The target is a transposase family protein from a Bacteriovoracaceae bacterium.

Target sequence: MDRPAPLIAKGPNEIWSWDITYMKGPIRGQFYYLYLFMDIFSRKIVRHEVFELESMELSAEIVDKICKMEKIKKGQIILHSDNGGPMKGATMLATLQELGVMPSFSKAVS

Starting minibinder sequence: MLVFIIEDGKSTFSDDDYIVEIDENRVLYIYKRDDKDKPIKKYDLKKIPGAMVLTSDKGMVVLLPNGDVIIALDDLSQ

This is the structural model for those sequences.
């Protein structure tokens, strides 16, 4: 009975979705992480970053950088993730609170 | 296929209109889904030192040494 309401964007820069995709490089043993931020309304990629590592600290730094570059105001953005792991870290949550970004997560329901 | 092309700080986005492929000669083609005979862009990766192709089961990312990027992904719901 405590089912959350669905997220509905009515325009761009209201709800962003993000995810990290594991990628193989051109040389055996080379691996990369693609960070993608997408605007749910327009389905455009807001930002991409490619790094050789994944960490909660790096994820938080990327979010902070994007919000400052896009001049996001407190309370403007809900940041959604289908995979909550990186978003649930203490560093990331503190960063989102400082930026005034509301986190959102999906849970698997079976 | 979602296609995202970054050139000179400008981005182009396509949802299901563009196709990106790399042929057996390592030539990357970008074309409209229904007009394969007239590629929008064509890159001979053998002639571009420093070009990187990253792959996954969801698609590819091509990083060019001049900073241009091509991202082609089948599904972003993952």
């Amino acid at each position: 009975m405590d089912r959350p309401a669905p997220l509905i964007a009515k325009g761009p820069n209201e709800i962003w979705s993000w995810d990290i995709t594991y990628m193989k490089g051109p040389i055996r043993g080379q691996f990369y992480y693609l960070y993608l931020f997408m605007d749910i309304f327009s389905r455009k990629i807001v930002r991409h970053e490619v790094f050789e590592l994944e960490s909660m600290e790096l994820s938080a730094e990327i979010v902070d950088k994007i919000c400052k570059m896009e001049k996001i105001k407190k309370g403007q953005i809900i940041l959604h993730s289908d995979n909550g792991g990186p978003m649930k870290g203490a560093t990331m949550l503190a960063t989102l609170q400082e930026l005034g970004v509301m986190p959102s997560f999906s849970k698997a329901v079976s | 296929m979602l296609v995202f092309i970054i050139e000179d700080g400008k981005s182009t986005f396509s949802d299901d209109d563009y196709i990106v492929e790399i042929d057996e000669n390592r030539v990357l083609y970008i074309y409209k889904r229904d007009d394969k005979d007239k590629p929008i862009k064509k890159y001979d990766l053998k002639k571009i030192p420093g070009a990187m192709v990253l792959t996954s089961d969801k698609g590819m990312v091509v990083l060019l040494p001049n900073g241009d990027v091509i991202i082609a992904l089948d599904d972003l719901s993952q």

All structures and binding effects here are computed predictions, and none has been measured experimentally.

## Trial 1: S77L

Binder S77 sits in a loop and has no steady contact with the target. Here's what S77L is predicted to do to this binder: it raises affinity.

The leucine packs against target M38 and R43, probably covering greasy surface that a small, polar serine cannot. Elsewhere, binder I6 picks up target I45, while binder F13, V61 and I71 let go of target K44, L34 and H48, respectively. This design becomes the parent.

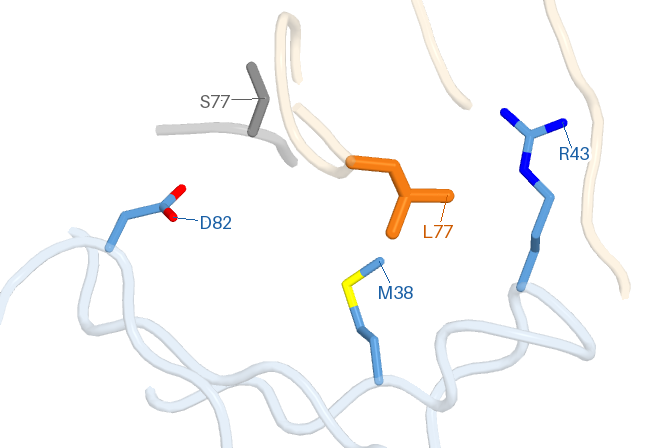
S77L near target M38, R43 and D82, with the old side chain in gray, the new one in orange and target residues in blue. Only one of the repeated predictions is pictured each time, with dashes for its possible hydrogen bonds; the description keeps to bonds found in a majority of the models.

## Trial 2: L63V and Q78M

Binder L63, on strand 7, packs against target V50, and loop residue Q78 only grazes target D82. With L63V and Q78M, the binder is expected to grip the target worse.

The valine has no steady contact, and the methionine stays as peripheral as the glutamine. Lost reach at position 63 is a plausible cause, though the substitutions are not tested separately. The parent stays.

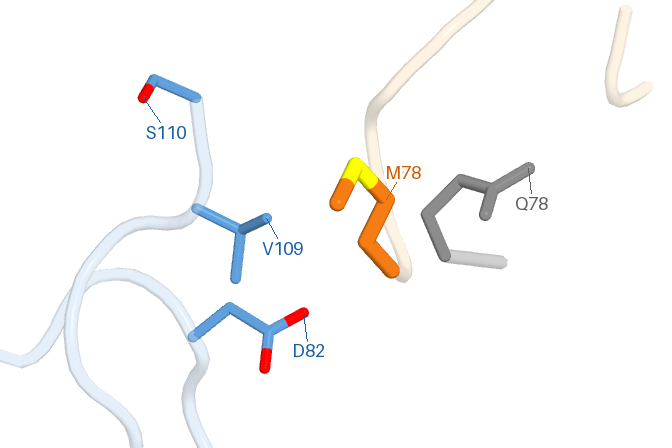
Q78M with target D82, V109 and S110.

## Trial 3: L54I and L63Q

Binder L54, on strand 6, lies against target M23, Y32 and V50, and binder L63 also touches V50. After L54I and L63Q, the binder likely binds far more loosely.

No reliable bound structure emerges. Isoleucine branches closer to the backbone than leucine, and glutamine brings a polar group to a hydrophobic patch, so either could be responsible. Both are dropped.

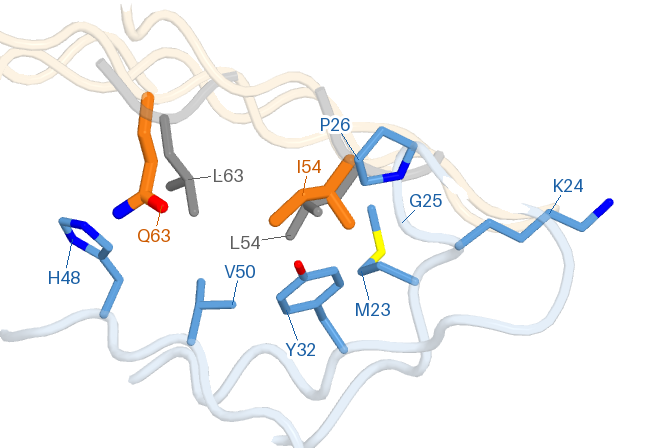
L54I and L63Q with target M23, Y32, H48 and V50.

## Trial 4: L54F

This substitution changes only binder L54, the neighbor of target M23, Y32 and V50. The predicted summary for L54F: a setback.

The binder's placement becomes uncertain, leaving no contacts to interpret. Phenylalanine is hydrophobic too, which suggests that shape matters here as well as greasiness. Leucine stays.

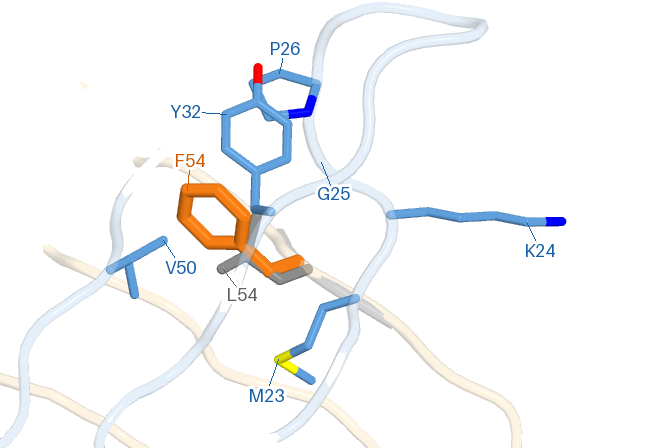
L54F with target M23, P26, Y32 and V50.

## Trial 5: D15N

Binder D15, on strand 2, forms a salt bridge with target R43 in the starting design but has no steady contact in the parent. Should the binder carry D15N, its predicted affinity will hold roughly steady.

The asparagine just brushes R43. The negative charge seems to contribute little in this parent, which is kept.

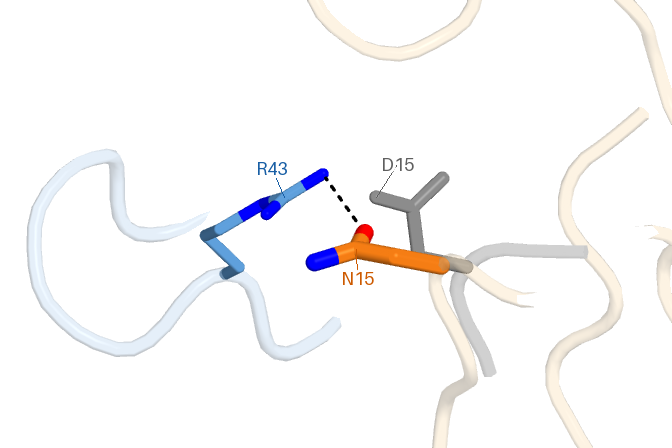
D15N beside target R43.

## Trial 6: I71E

Binder I71, on strand 8, packs against target I45. The computed binding call for I71E is a large loss.

The complex has no trustworthy pose. Burying a carboxylate against a hydrocarbon side chain means stripping away its water with nothing in return, a likely explanation. Isoleucine stays.

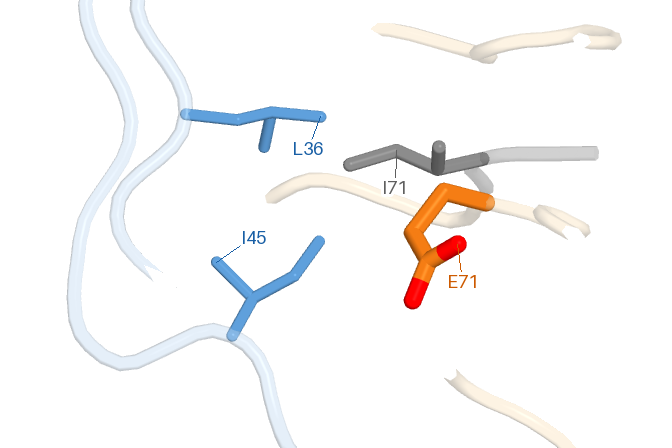
I71E with target L36 and I45.

## Trial 7: D15Q and L76V

Binder D15 has no steady partner, while loop residue L76 rests on target L36 and M38. Here's what D15Q and L76V do in the prediction: they lower affinity sharply.

The binder cannot be placed with confidence. Valine may be too short for this hydrophobic surface, but the glutamine could share the blame. Neither is kept.

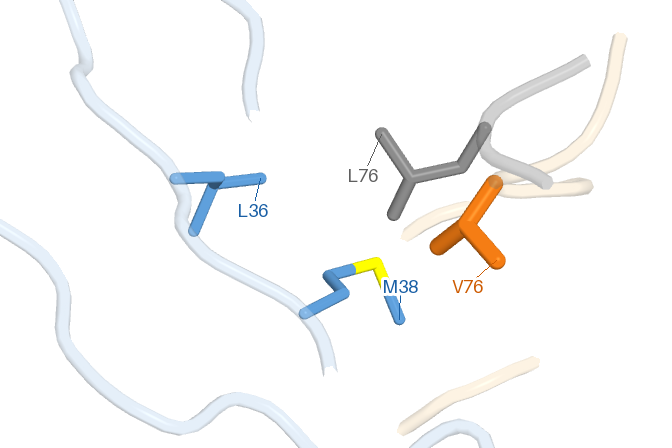
L76V with target L36 and M38.

## Trial 8: D15E

This substitution lengthens binder D15, which holds no steady target contact, while preserving its charge. With D15E, the modelled binder grips the target worse.

The glutamate forms a salt bridge with target R43, but binder L76 loses target L36. An exposed ion pair competes with water and may not repay the lost packing. The parent stands.

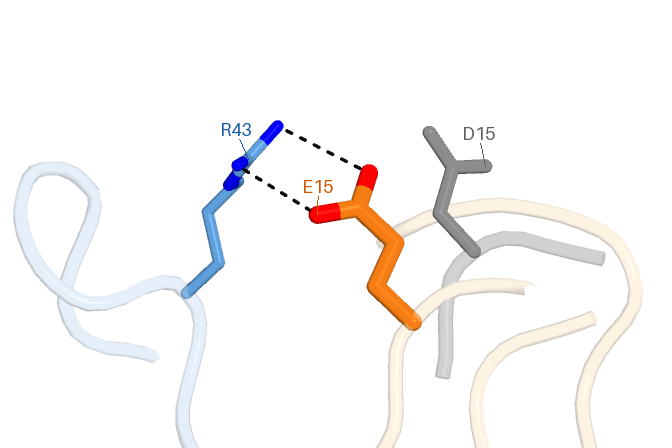
D15E beside target R43.

## Trial 9: T55L and I71P

Binder T55, on strand 6, makes a backbone-to-backbone hydrogen bond with target K24, and binder I71 touches target I45. After T55L and I71P, binding is predicted to be much looser.

There is no dependable pose. Proline lacks the backbone NH used in strand pairing and may distort strand 8. Leucine could in principle keep the bond at position 55, but its own effect is unknown. Both are discarded.

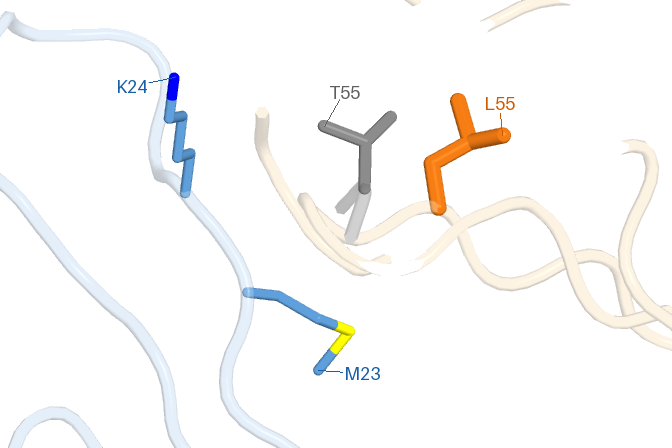
T55L with target M23 and K24.

## Trial 10: D15E and S56A

Binder D15 lacks a steady contact, and loop residue S56 sits against target M23. Summary for D15E with S56A: a predicted setback.

The alanine still touches M23. As with D15E alone, the salt bridge to target R43 appears and binder L76 leaves target L36. The glutamate could therefore account for the result, with no sign of a rescue by alanine. The parent is unchanged.

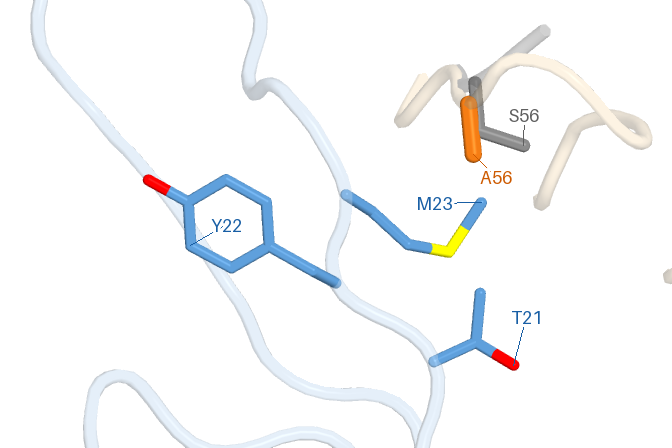
S56A with target T21, Y22 and M23.

## Trial 11: L76W

Binder L76 packs against target L36 and M38. Should the binder carry L76W, its affinity is expected to stay about level.

Tryptophan keeps the same partners. Binder F4 gains target K44, binder V61 regains target L34, and binder S14 hydrogen bonds to the backbone of target R43, while binder I6 loses target I45. There seems to be room for a large ring, but no net benefit, so leucine stays.

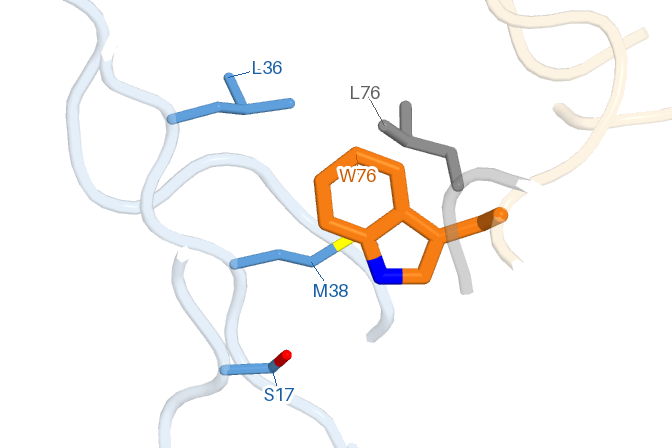
L76W with target S17, L36 and M38.

## Trial 12: V61L and L77F

Binder V61, on strand 7, touches target M23, and binder L77 touches target M38 and R43. The predicted binding call for V61L with L77F is essentially no change.

The new leucine trades M23 for target L34. The phenylalanine leaves R43 and spreads over target S17, W18, L36 and M38, and binder L54 adds target K24. The exchanges may simply balance out, and the parent is retained.

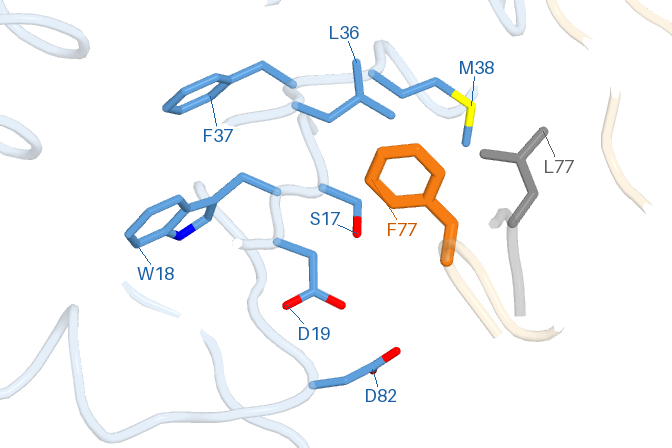
L77F with target S17, W18, L36 and M38.

## Trial 13: V61I

Binder V61, packed against target M23, grows by one carbon. Here's what V61I does to modelled affinity: it leaves it about the same.

Isoleucine keeps M23 and also reaches target L34, apparently too small an addition to matter. It is not carried forward.

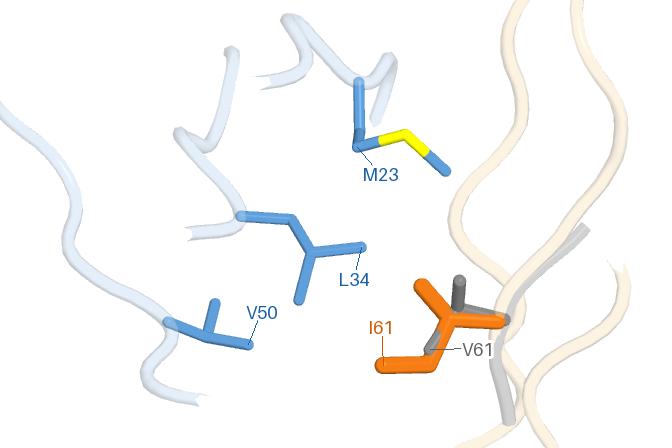
V61I with target M23, L34 and V50.

## Trial 14: F13Y and L54Y

Binder F13, on strand 2, lies against target R43, and binder L54 against target M23, Y32 and V50. With F13Y and L54Y, the predicted grip on the target is worse.

Binder Y13 adds a hydrogen bond to R43. Binder Y54 keeps leucine's partners and extends to target G25 and P26, while binder M52 loses target Y32. These contacts do not readily explain the decline, although it echoes the earlier aromatic at position 54. The parent stays.

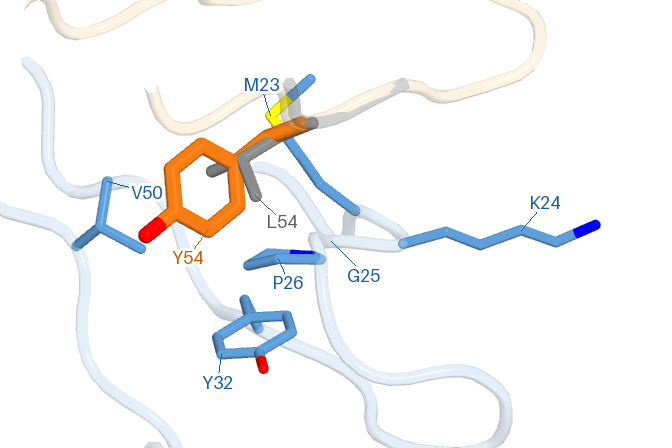
L54Y with target M23, G25, P26, Y32 and V50.

## Trial 15: V61Y and L76I

Binder V61 contacts target M23, and binder L76 contacts target L36 and M38. After V61Y and L76I, the binder likely binds far tighter.

The tyrosine spans target M23, L34, H48 and V50 and hydrogen bonds to H48. The isoleucine only skims target D19, T21 and L36. Binder Q78 settles onto target D82, while binder M52 and L63 lose target Y32 and V50, respectively.

Tyrosine suits a hydrophobic patch bordered by histidine, offering a ring for packing and a hydroxyl for bonding. That is an appealing explanation, but neither substitution is tested alone, so the credit belongs to the pair. Both go into the new parent.

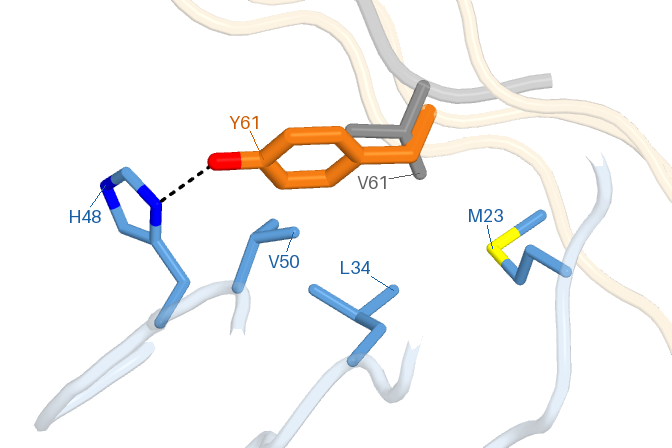
V61Y with target M23, L34, H48 and V50.

## Trial 16: F4Y

Binder F4, on strand 1, packs against target M38 and I45. Summary for F4Y, as computed: a major setback.

The tyrosine keeps I45 but leaves M38, touching target K44 and hydrogen bonding to the backbone of target R43. Binder D15 and K58 form salt bridges with target R43 and D19, respectively. Binder I6 moves from target I45 to H48, and binder L77 loses target S17 and W18. The new polar bonds appear to be poor compensation for disturbed packing, and phenylalanine stays.

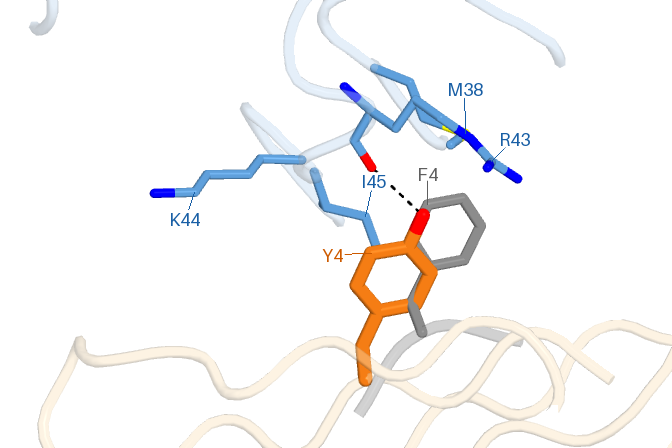
F4Y with target M38, R43, K44 and I45.

## Trial 17: F4R

Here binder F4, resting on target M38 and I45, gives way to a charged residue. Should the binder carry F4R, its predicted affinity will fall steeply.

Arginine packs against I45 and hydrogen bonds to its backbone, but misses M38. Binder I71 shifts from target L36 to H48, binder I76 gains target M38, and binder L77 gains target R43. Binder I6 loses target I45, and binder Y61 loses target M23. As with tyrosine, a polar tip at position 4 seems to unsettle the surrounding packing. The parent is kept.

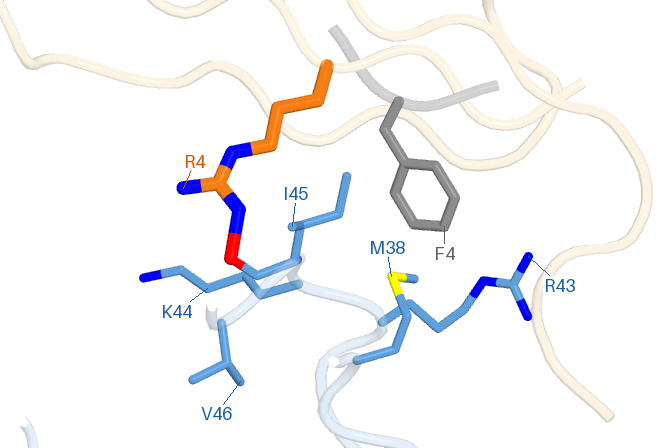
F4R with target M38, R43, I45 and V46.

## Trial 18: F13Y and L73M

Binder F13 packs against target R43, while L73, on strand 8, lightly touches target M23, L34 and L36. The computed binding call for F13Y with L73M is a loss.

The tyrosine stays on R43, the methionine packs against target T21 and M23, and binder Q78 loses target D82. The contacts give no clear cause. F13Y has now appeared in two unfavorable pairs, which is suggestive but does not isolate it. Neither substitution is kept.

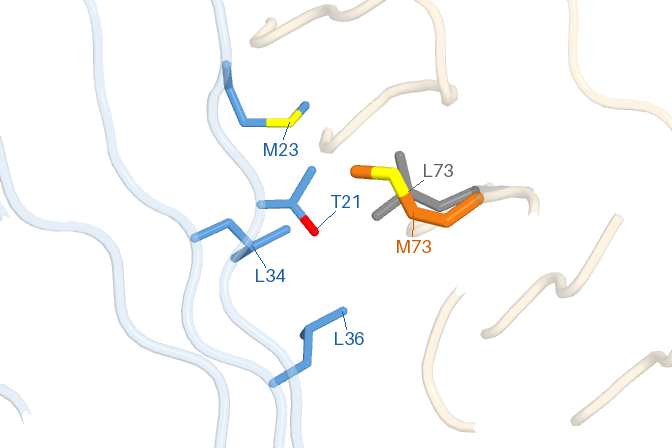
L73M with target T21, M23, L34 and L36.

## Trial 19: I6S

Binder I6, on strand 1, packs against target I45. Here's what I6S is predicted to do: it greatly lowers affinity.

Serine makes no steady contact, and the binder shifts on the target. Binder F4 and F13 lose target M38 and R43, and binder I71 moves from target L36 to H48. Binder L2 and I76 pick up target M38 and L36. The isoleucine probably helps hold the whole binder in position, and it stays.

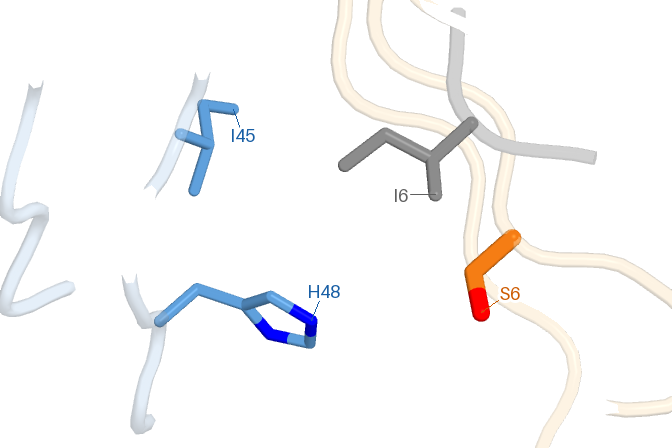
I6S with target I45 and H48.

## The design and its target

The best design overall comes from trial 15 and carries V61Y, L76I and S77L. It is predicted to bind far better than the starting design, with a confidently modelled interface.

Final sequence: MLVFIIEDGKSTFSDDDYIVEIDENRVLYIYKRDDKDKPIKKYDLKKIPGAMVLTSDKGMYVLLPNGDVIIALDDILQ

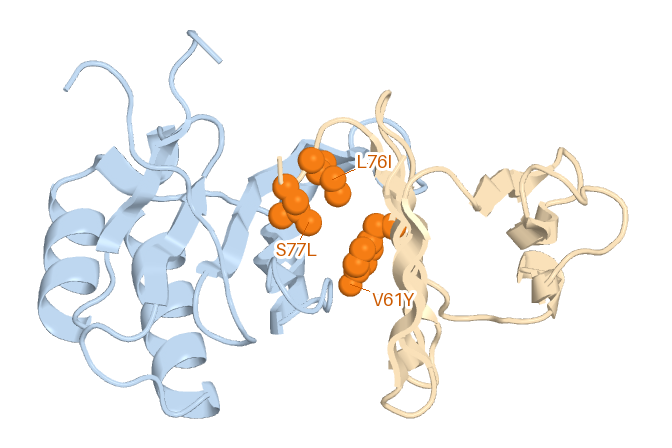
The final complex, with the target in pale blue, the binder in pale orange and side chains that differ from the start as orange spheres.

The predictions favor well-fitted hydrophobic side chains across the target's strands and neighboring loops. Around target M38 and I45, they favor phenylalanine at binder position 4 and isoleucine at 6, with binder F13 alongside on target R43. Binder I71 covers target L36, and position 77 favors a sizable hydrophobic residue such as leucine, which lies over target S17, W18, L36 and M38 and makes a backbone hydrogen bond to target D19.

Around target M23, Y32 and V50, leucine is the preferred residue at binder position 54, next to the backbone bond between binder T55 and target K24. Tyrosine at binder position 61 joins this patch to target H48 and is favored in combination with isoleucine at 76.

The predictions argue against polar or charged replacements at binder positions 4, 6 and 71, and against swapping binder L54 for an aromatic. They also give little reason to chase hydrogen bonds or salt bridges to target R43, since no substitution that adds one improves predicted binding.